The surface covered by this antibody Fv was a helical stretch of a bacterial nucleoid DNA-binding protein, with alanines, leucines and threonines along its middle and more polar residues toward either end. All structures and outcomes here came from computer prediction, and none was checked by experiment.

Target sequence: MNKQELLEAVASQTGTSKSAAEESINAVLATVLTEVSAGHAVQLIGFGTFGRGERAARTGRNPQTGEAVDIAAAKTVKFTAGKAFKDAVNAS

Starting binder: VH: QITLKESGPTLVKPTQTLTLTCTVSGFSSNGYEDHWIRQPPGKALEWLGVIFVFDITFYNAAFMSRLTITKDNSKNQVVLTMNNMDPVDTATYYCARAEISERPIEYWGQGTLVTVSS VL: DIQMTQSPSSLSASVGDRVTITCKASQDIEKRLAWYQQKPGKAPKLLIYDASSRYTGVPDRFSGSGYGTDFTFTISSLQPEDIATYFCQQYRSHRGTFGQGTKLEIK

Co-folded model of the target and the binder:
């Protein structure tokens, strides 16, 4: 399912236009982006938490040559699924 | 070190489509959002819309039906398209940039006056 | 959309006076409010962000306060170069809206 298919599904489920659904979905995506970029978490209880992680600088190995390479520190994006979500996916 | 400059026509006839280009110079290491804002002569600032790095847009509801903001990252350009221009749309048009982590508008272009007249 | 109501619409004061401008939001915007200075024929310039934080290079006579819906911008001792129009803007939502502006003149 791509974004356009998601928007159609949301519009159908809410009884709104695709344009109105797109506005709402874009607001969610932009809000998560801006909060996580500022170092704040977005917590949806039961569903999961979007947050920012960090990876320290380190020395790794080139898997092709075996030679040491420097890997720079970076900011990362992290999603941690909530218990209810994990349980729902695992249920049969 | 971020510089924004608006370019495009300064005179447009009623019913025509306005296209303005904002060229961004300089380097930003952070994510950003780019805004279009206008100011009719002697009047208040009017926020028109914003575009994010993922091409996600939000528009002022009053202009939503005739306003499009697009981005060309290869040219560092943000483009405003506004259909069906009217003399009341005569204003100075600004492009502006905010960093998404801070969000207040930090950088403003110099503005360009667009006159809509027969 | 979140409406910003700014008052007064115009203000006349003497050099050295304390000037106060208010901005009221139609709904809770927390601290997500900026104040801009716009001199005639120029683009606006950021002065205050997050309600009370001075932007880099802004003189100490400029200050802001507030949280929620009621915000205040203050010039502690008006200088001749402070003649301008001042705007508030909320950025709590992605549809950042501006107040109507306050035109400040020197007597």
């Amino acid at each position: 399912m791509n974004k356009q298919e998601l928007l159609e599904a949301v519009a159908s489920q809410t009884g709104t236009s695709k344009s109105a659904a797109e506005e709402s979905i874009n607001a969610v995506l932009a809000t998560v982006l801006t909060e996580v970029s500022a170092g704040h978490a977005v917590q949806l209880i039961g569903f999961g938490t979007f947050g920012r992680g960090e990876r320290a600088a380190r020395t790794g190995r080139n898997p092709q040559t075996g030679e040491a390479v420097d890997i720079a520190a970076a900011k990362t994006v992290k999603f941690t699924a909530g218990k209810a979500f994990k349980d729902a996916v695992n249920a049969s | 070190q971020i510089t924004l400059k608006e370019s495009g026509p300064t005179l447009v006839k009623p019913t025509q489509t306005l296209t303005l280009t904002c060229t961004v110079s300089g380097f930003s290491s952070n994510g950003y959002e780019d805004h279009w804002i206008r100011q009719p002569p002697g009047k208040a600032l009017e926020w028109l819309g914003v575009i994010f790095v993922f091409d996600i847009t939000f528009y002022n509801a009053a202009f939503m039906s005739r306003l499009t903001i697009t981005k060309d990252n290869s040219k560092n350009q943000v483009v405003l398209t506004m259909n069906n221009m009217d003399p009341v749309d005569t204003a100075t048009y600004y492009c502006a940039r905010a960093e998404i982590s801070e969000r207040p508008i930090e950088y403003w272009g110099q503005g360009t006056l667009v006159t809509v007249s027969s | 959309d979140i409406q910003m109501t700014q008052s007064p619409s115009s203000l006349s004061a003497s050099v050295g006076d304390r000037v106060t401008i208010t901005c009221k939001a139609s709904q809770d915007i927390e601290k997500r409010l900026a104040w801009y200075q716009q001199k005639p024929g120029k683009a606006p310039k950021l002065l205050i962000y997050d309600a009370s934080s001075r932007y880099t290079g802004v003189p100490d006579r400029f200050s802001g306060s507030g949280y929620g819906t009621d915000f205040t911008f203050t010039i502690s001792s008006l200088q001749p170069e402070d003649i301008a129009t001042y705007f508030c803007q909320q950025y709590r939502s992605h549809r950042g809206t501006f107040g109507q502006g306050t035109k400040l003149e020197i007597k």

Binder residues are marked HC (heavy chain) or LC (light chain) and numbered sequentially along each chain. Residues without a chain label belong to the target.

In the starting model, CDR-H2 laid HC Phe52 against Ala30, HC Phe54 against Leu33, HC Ile56 against Asn26 and Leu29, and HC Phe58 across Asn26, Ala27 and Ala30. In CDR-H3, HC Ile100 met Leu33 and Thr34, HC Ser101 met Ser37, and HC Arg103 met Thr34. From CDR-L3, LC His94 touched Ala30 and hydrogen-bonded to Thr31, while LC Arg95 formed a salt bridge with Glu23.

For HC F52L + HC F54N + HC S101N, predicted binding was greatly weakened relative to the starting design, which remained the incumbent, the best so far and the parent of the next candidate. The original residues had covered Ala30, Leu33 and Ser37, and the variant could not be placed reliably. Removing two aromatic rings plausibly cost nonpolar packing, but the mutations could not be judged separately.

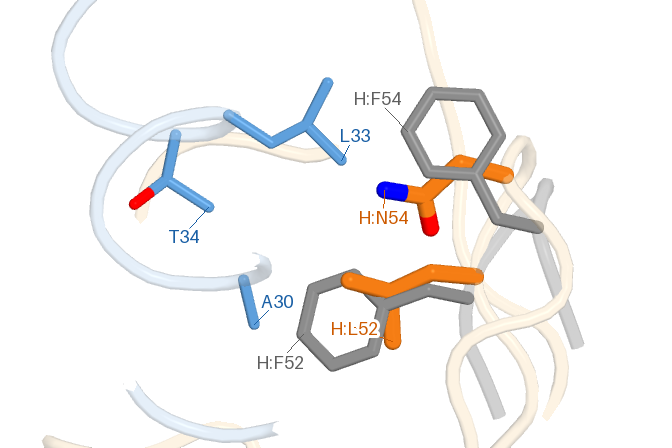
HC F52L + HC F54N near Ala30, Leu33 and Thr34, with old side chains in gray, new ones in orange and target residues in blue. Each close-up shows one of several predicted models, with close polar atoms joined by dashes; only those that persist from model to model count as bonds in the text.

After HC F58Q + LC H94F, modelled binding moved neither up nor down to any real degree, and the incumbent stayed. HC Gln58 reached only Ala27, giving up Asn26 and Ala30. LC Phe94 traded the histidine's hydrogen bonds for packing against Ala30, Thr31 and Thr34. A loss at one site may have offset a gain at the other.

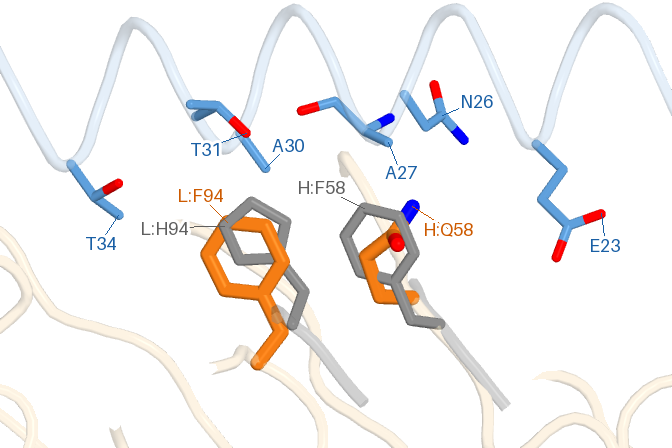
LC H94F + HC F58Q beside Asn26, Ala27, Ala30, Thr31 and Thr34.

The binder was given HC F58L + HC S101L, and the computed outcome was a steep decline in binding. No dependable pose emerged to show what replaced the ring's coverage of Asn26, Ala27 and Ala30 or the serine's contact with Ser37. Leucine lacks the flat face of phenylalanine and is much bulkier than serine, so either mutation could have spoiled the fit.

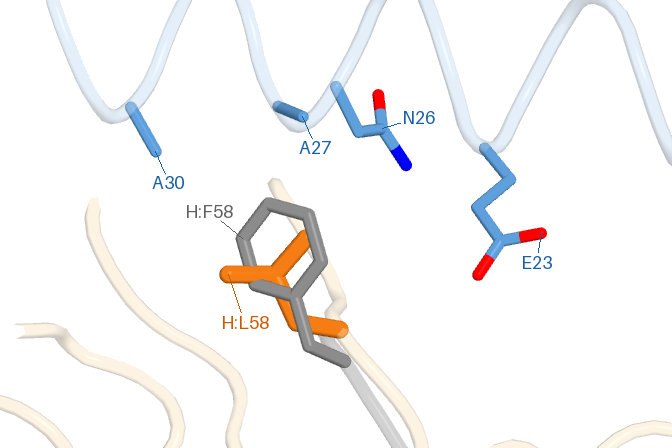
HC F58L with Glu23, Asn26, Ala27 and Ala30.

The predicted grip of the HC I100V variant tightened, and it became the incumbent. Isoleucine had touched both Leu33 and Thr34, whereas valine, one carbon smaller, kept only Leu33. The contact with Thr34 may have been an awkward one, although the contacts alone did not explain the gain.

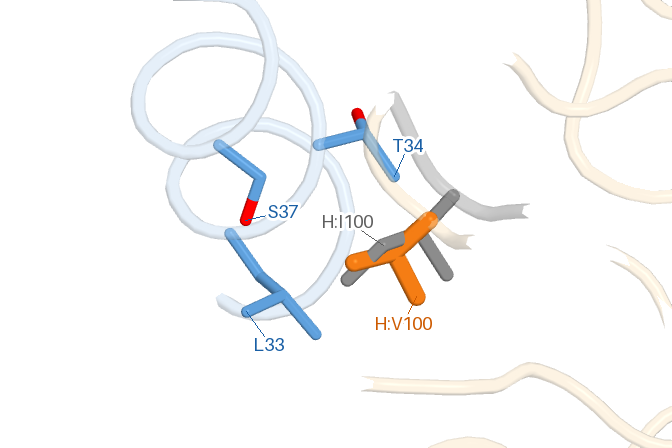
HC I100V with Leu33, Thr34 and Ser37.

Evaluating HC V53P + LC H94M gave a binder expected to be tighter than the incumbent, and both mutations were carried forward. HC Val53 had only grazed Leu33, and proline now rested against it. LC Met94 kept Ala30 and replaced hydrogen bonding to Thr31 with packing. Proline can stiffen a loop, and methionine can mold itself to the methyl groups of alanine and threonine, so either might have helped.

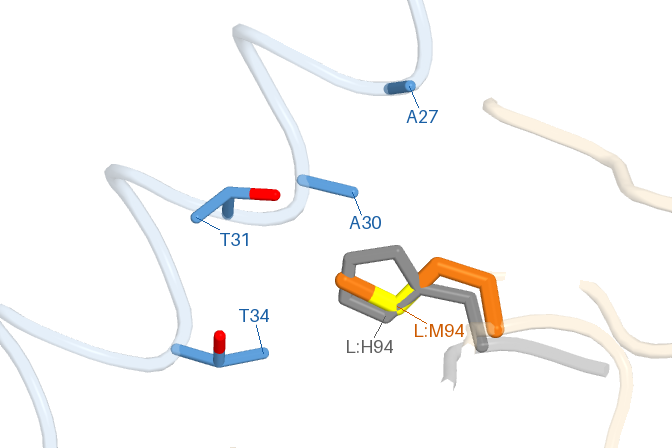
LC H94M with Ala27, Ala30, Thr31 and Thr34.

Following HC P53Q + LC M94L, computed binding deteriorated, and the pair was dropped. HC Gln53 lost the proline's hold on Leu33, while LC Leu94 lay against Ala27 and Ala30 and left Thr31. HC Phe52 picked up Ala30, apparently too little to compensate.

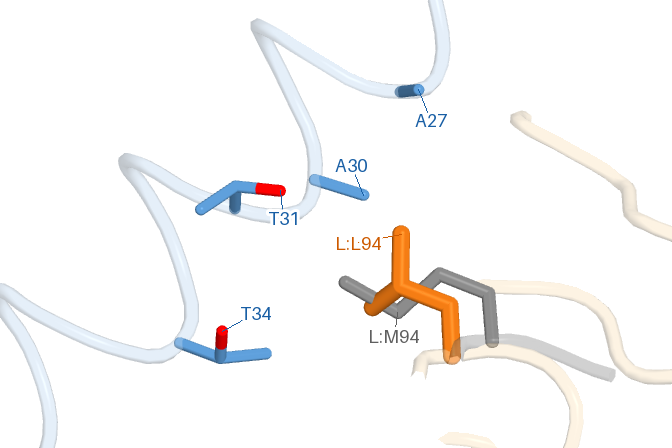
LC M94L beside Ala27, Ala30, Thr31 and Thr34.

For HC N30T + LC R32Y + LC M94H, the prediction was weaker binding than the incumbent's. Neither HC position 30 nor LC position 32 engaged the target consistently, before or after. LC His94 kept Ala30 and recovered its hydrogen bonds to Thr31, including to the backbone. This suggested that nonpolar packing suited the spot better, though indirect effects of the other mutations could not be excluded.

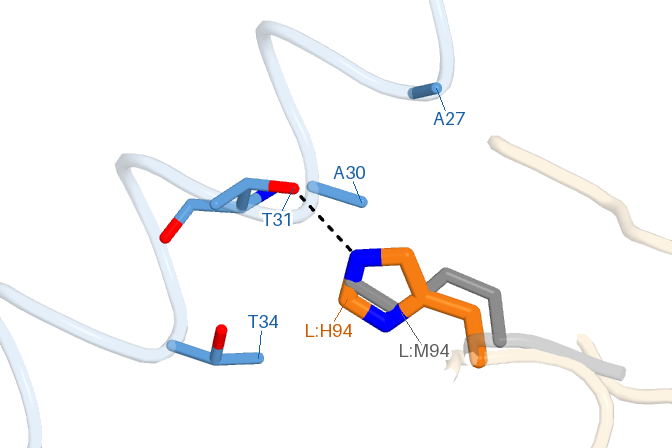
LC M94H near Ala27, Ala30, Thr31 and Thr34.

With HC F58N, modelled binding moved sharply downward. The ring had spanned Asn26, Ala27 and Ala30, whereas asparagine merely brushed Glu23. The surrounding interface shifted too: HC Phe54 left Leu33 and LC Met94 left Thr31, while HC Phe52 gained Ala30 and Thr34 and the backbone of HC Thr57 hydrogen-bonded to Asn26. As a lone mutation, this was direct evidence that HC Phe58 mattered, probably because a broad ring covers the shallow surface left by two alanines. Glutamine had been tolerated earlier, but it still reached Ala27 and came with LC Phe94.

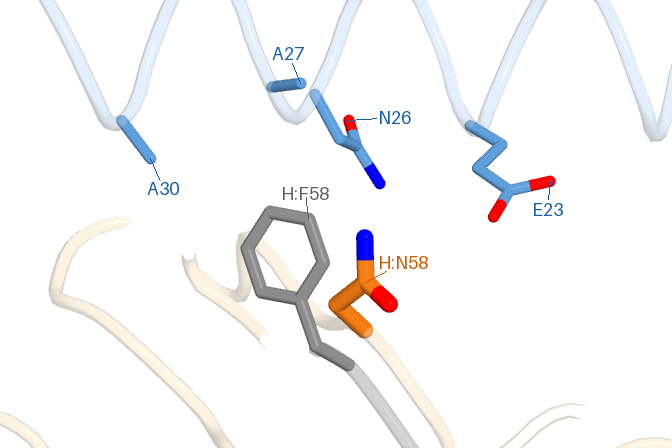
HC F58N with Glu23, Asn26, Ala27 and Ala30.

Introducing HC F54M + HC I56P brought a large predicted decline. HC Met54 still met Leu33, but HC Pro56 held only Asn26 and lost Leu29. New contacts from HC Phe52 to Ala30 and Leu33 did not rescue the candidate. Uncovering the hydrophobic Leu29 or constraining the loop with proline could account for the result, as could losing the ring at HC position 54.

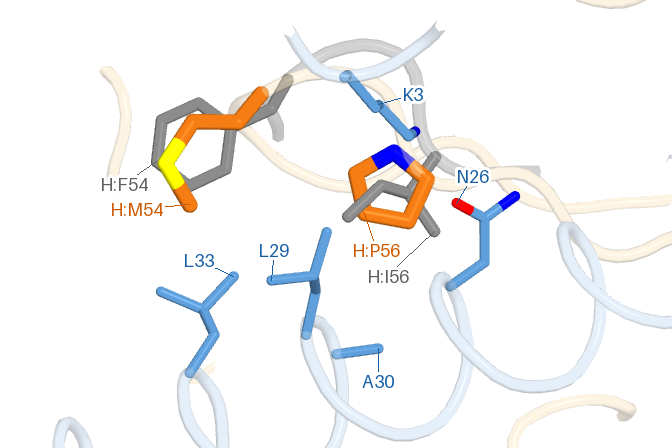
HC I56P + HC F54M near Asn26, Leu29, Ala30 and Leu33.

The grip of the HC V100Y + HC S101Y + HC R103W variant loosened drastically in the prediction. The former residues had met Leu33, Ser37 and Thr34 respectively, and no trustworthy binding arrangement was found for their replacements. Three large aromatics may have been more than CDR-H3 could accommodate against this end of the helix.

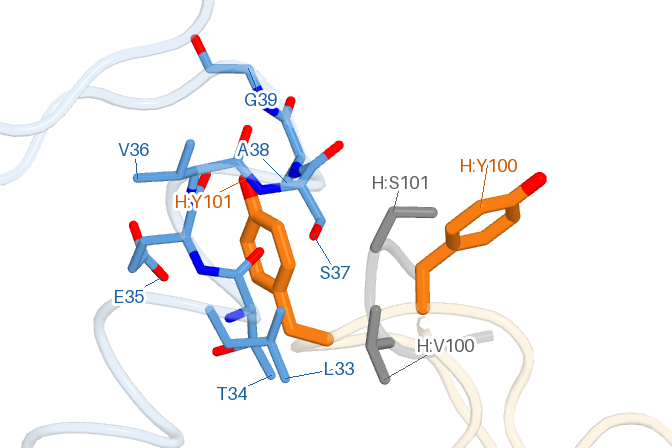
HC S101Y + HC V100Y, laid onto the incumbent's pose, near Leu33, Thr34, Ser37 and Ala38.

The candidate HC I56M + HC P104E + LC M94F was predicted to be a tighter binder and took over as incumbent. HC Met56 retained Asn26 and Leu29 and extended to Ala30. LC Phe94 covered Ala30 and Thr31 as methionine had, and HC position 104 made no lasting contact in either form. Nearby, HC Phe52 gained Thr34 and HC Phe54 released Leu33. Fuller nonpolar coverage around Ala30 was a plausible cause, but no single mutation could be credited.

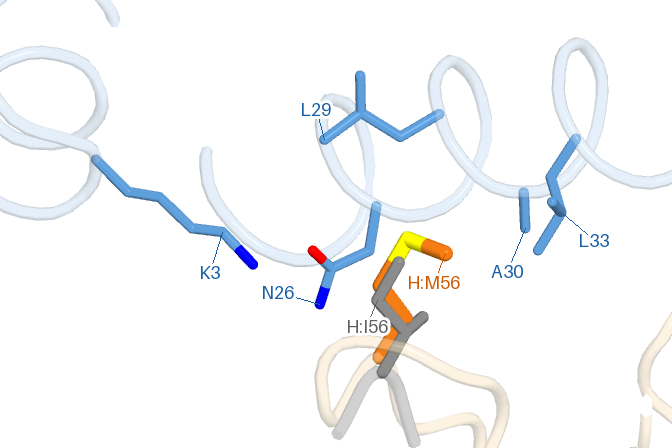
HC I56M with Lys3, Asn26, Leu29, Ala30 and Leu33.

After HC M56I + HC E102T + HC E106Q, expected binding remained comparable, so the incumbent was kept. HC Ile56 gave up Ala30 while holding Asn26 and Leu29, and HC Phe54 returned to Leu33. HC positions 102 and 106 had no persistent target contact either way. The two CDR-H2 arrangements seemed roughly equivalent, which cautioned against attributing the preceding gain to methionine alone.

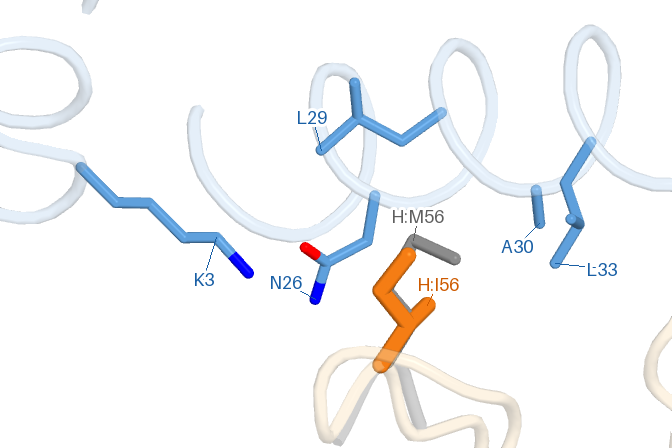
HC M56I beside Lys3, Asn26, Leu29, Ala30 and Leu33.

For LC F94V, computed binding was weakened relative to the incumbent. Phenylalanine had lain across Ala30 and Thr31, but valine scarcely reached Ala30, which HC Phe52 now contacted. Because this mutation came alone, it suggested that hydrophobicity was insufficient here and that the side chain also needed the length to reach the helix.

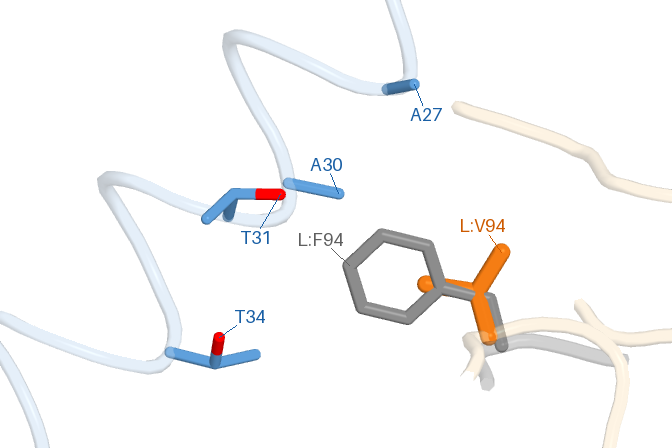
LC F94V with Ala27, Ala30, Thr31 and Thr34.

With HC F52R + HC F58I, predicted binding fell far below the incumbent's. The rings had covered Thr34 and the patch of Asn26, Ala27 and Ala30, and the variant's placement was too uncertain to assign new contacts. A charge introduced into largely nonpolar packing could have been responsible, as could a branched side chain standing in for a flat ring.

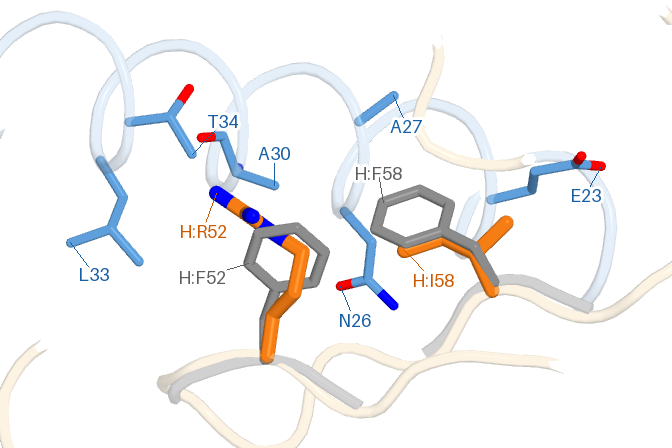
HC F52R + HC F58I, laid onto the incumbent's pose, near Asn26, Ala27, Ala30, Leu33 and Thr34.

Applying HC M56V + HC S101T + LC R95N produced a severe decline in modelled binding. HC Val56 kept Asn26 and Leu29 but lost Ala30, HC Thr101 still met Ser37, and LC Asn95 offered nothing in place of the salt bridge to Glu23. HC Phe52 and HC Arg103 both came away from Thr34, while the HC Thr57 backbone gained a hydrogen bond to Asn26. The missing charge pair was a likely contributor, though it was not tested alone.

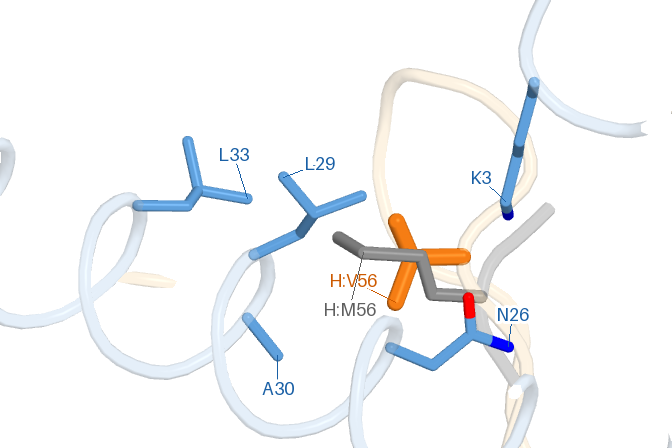
HC M56V near Lys3, Asn26, Leu29, Ala30 and Leu33.

The computed grip of the HC A98G variant neither tightened nor loosened appreciably, and the mutation was not kept. Neither residue made sustained contact with the target, and CDR-H3 appeared to tolerate losing the methyl group.

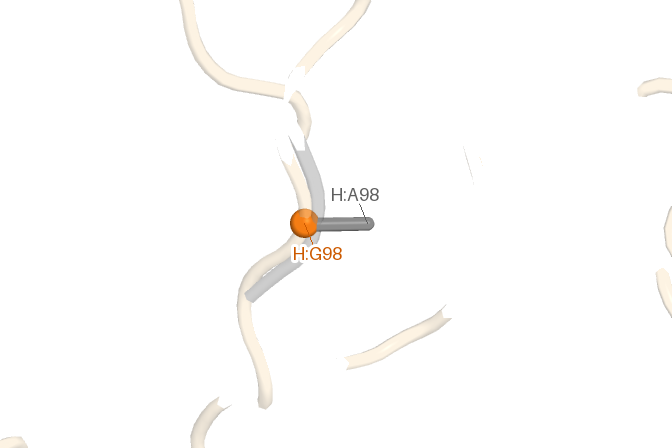
HC A98G, with no target residue close enough to be drawn.

Testing HC V100L gave a binder predicted to be about as tight as the incumbent, which stayed in place. Leucine rested on Leu33 just as valine had. Since leucine and isoleucine are the same size, valine's earlier advantage probably had more to do with shape than with volume.

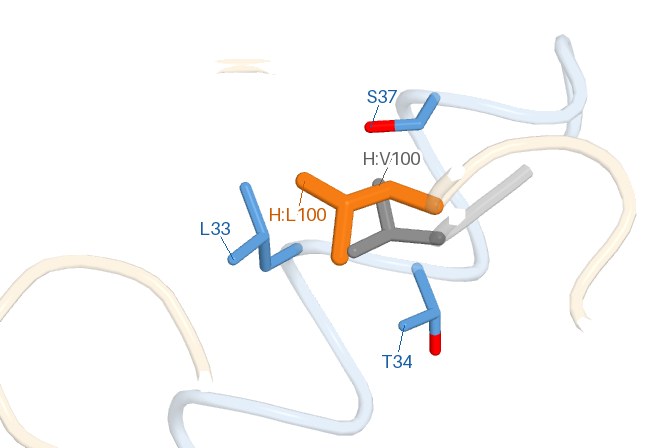
HC V100L beside Leu33, Thr34 and Ser37.

The best design overall carried HC V53P + HC I56M + HC I100V + HC P104E + LC H94F. Its predicted binding was far better than that of the start, and its interface was modelled with moderate confidence.

Final binder: VH: QITLKESGPTLVKPTQTLTLTCTVSGFSSNGYEDHWIRQPPGKALEWLGVIFPFDMTFYNAAFMSRLTITKDNSKNQVVLTMNNMDPVDTATYYCARAEVSEREIEYWGQGTLVTVSS VL: DIQMTQSPSSLSASVGDRVTITCKASQDIEKRLAWYQQKPGKAPKLLIYDASSRYTGVPDRFSGSGYGTDFTFTISSLQPEDIATYFCQQYRSFRGTFGQGTKLEIK

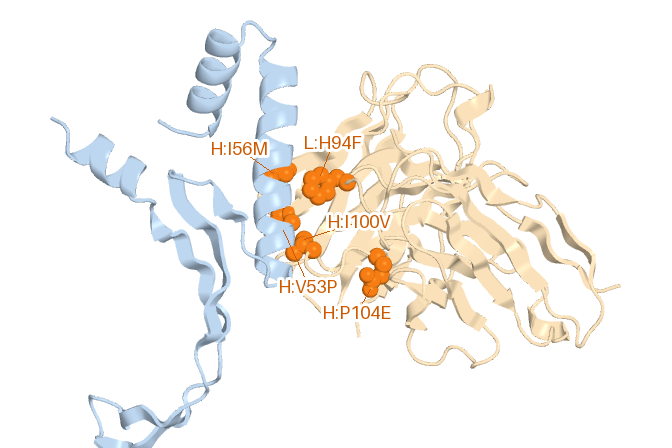
The whole final complex, with the target in pale blue, the binder in pale orange and side chains that differ from the start as orange spheres.

Taken together, the predictions favored broad nonpolar coverage of the helix around Ala30. The clearest evidence supported phenylalanine at HC 58, spanning Asn26, Ala27 and Ala30, and a long or aromatic hydrophobe at LC 94, methionine or phenylalanine, reaching both Ala30 and Thr31. Methionine or isoleucine at HC 56 served to cover Leu29, and valine or leucine at HC 100 suited Leu33. On the less direct evidence of combined mutations, the predictions also favored HC Pro53 against Leu33, phenylalanines at HC 52 and HC 54, HC Arg103 against Thr34, the small HC Ser101 beside Ser37, and the positive charge of LC Arg95 opposite Glu23. They argued against a short polar residue at HC 58 and a short side chain at LC 94 and, more tentatively, against proline at HC 56, a charge at HC 52, loss of the salt bridge, and clusters of bulky aromatics in CDR-H3.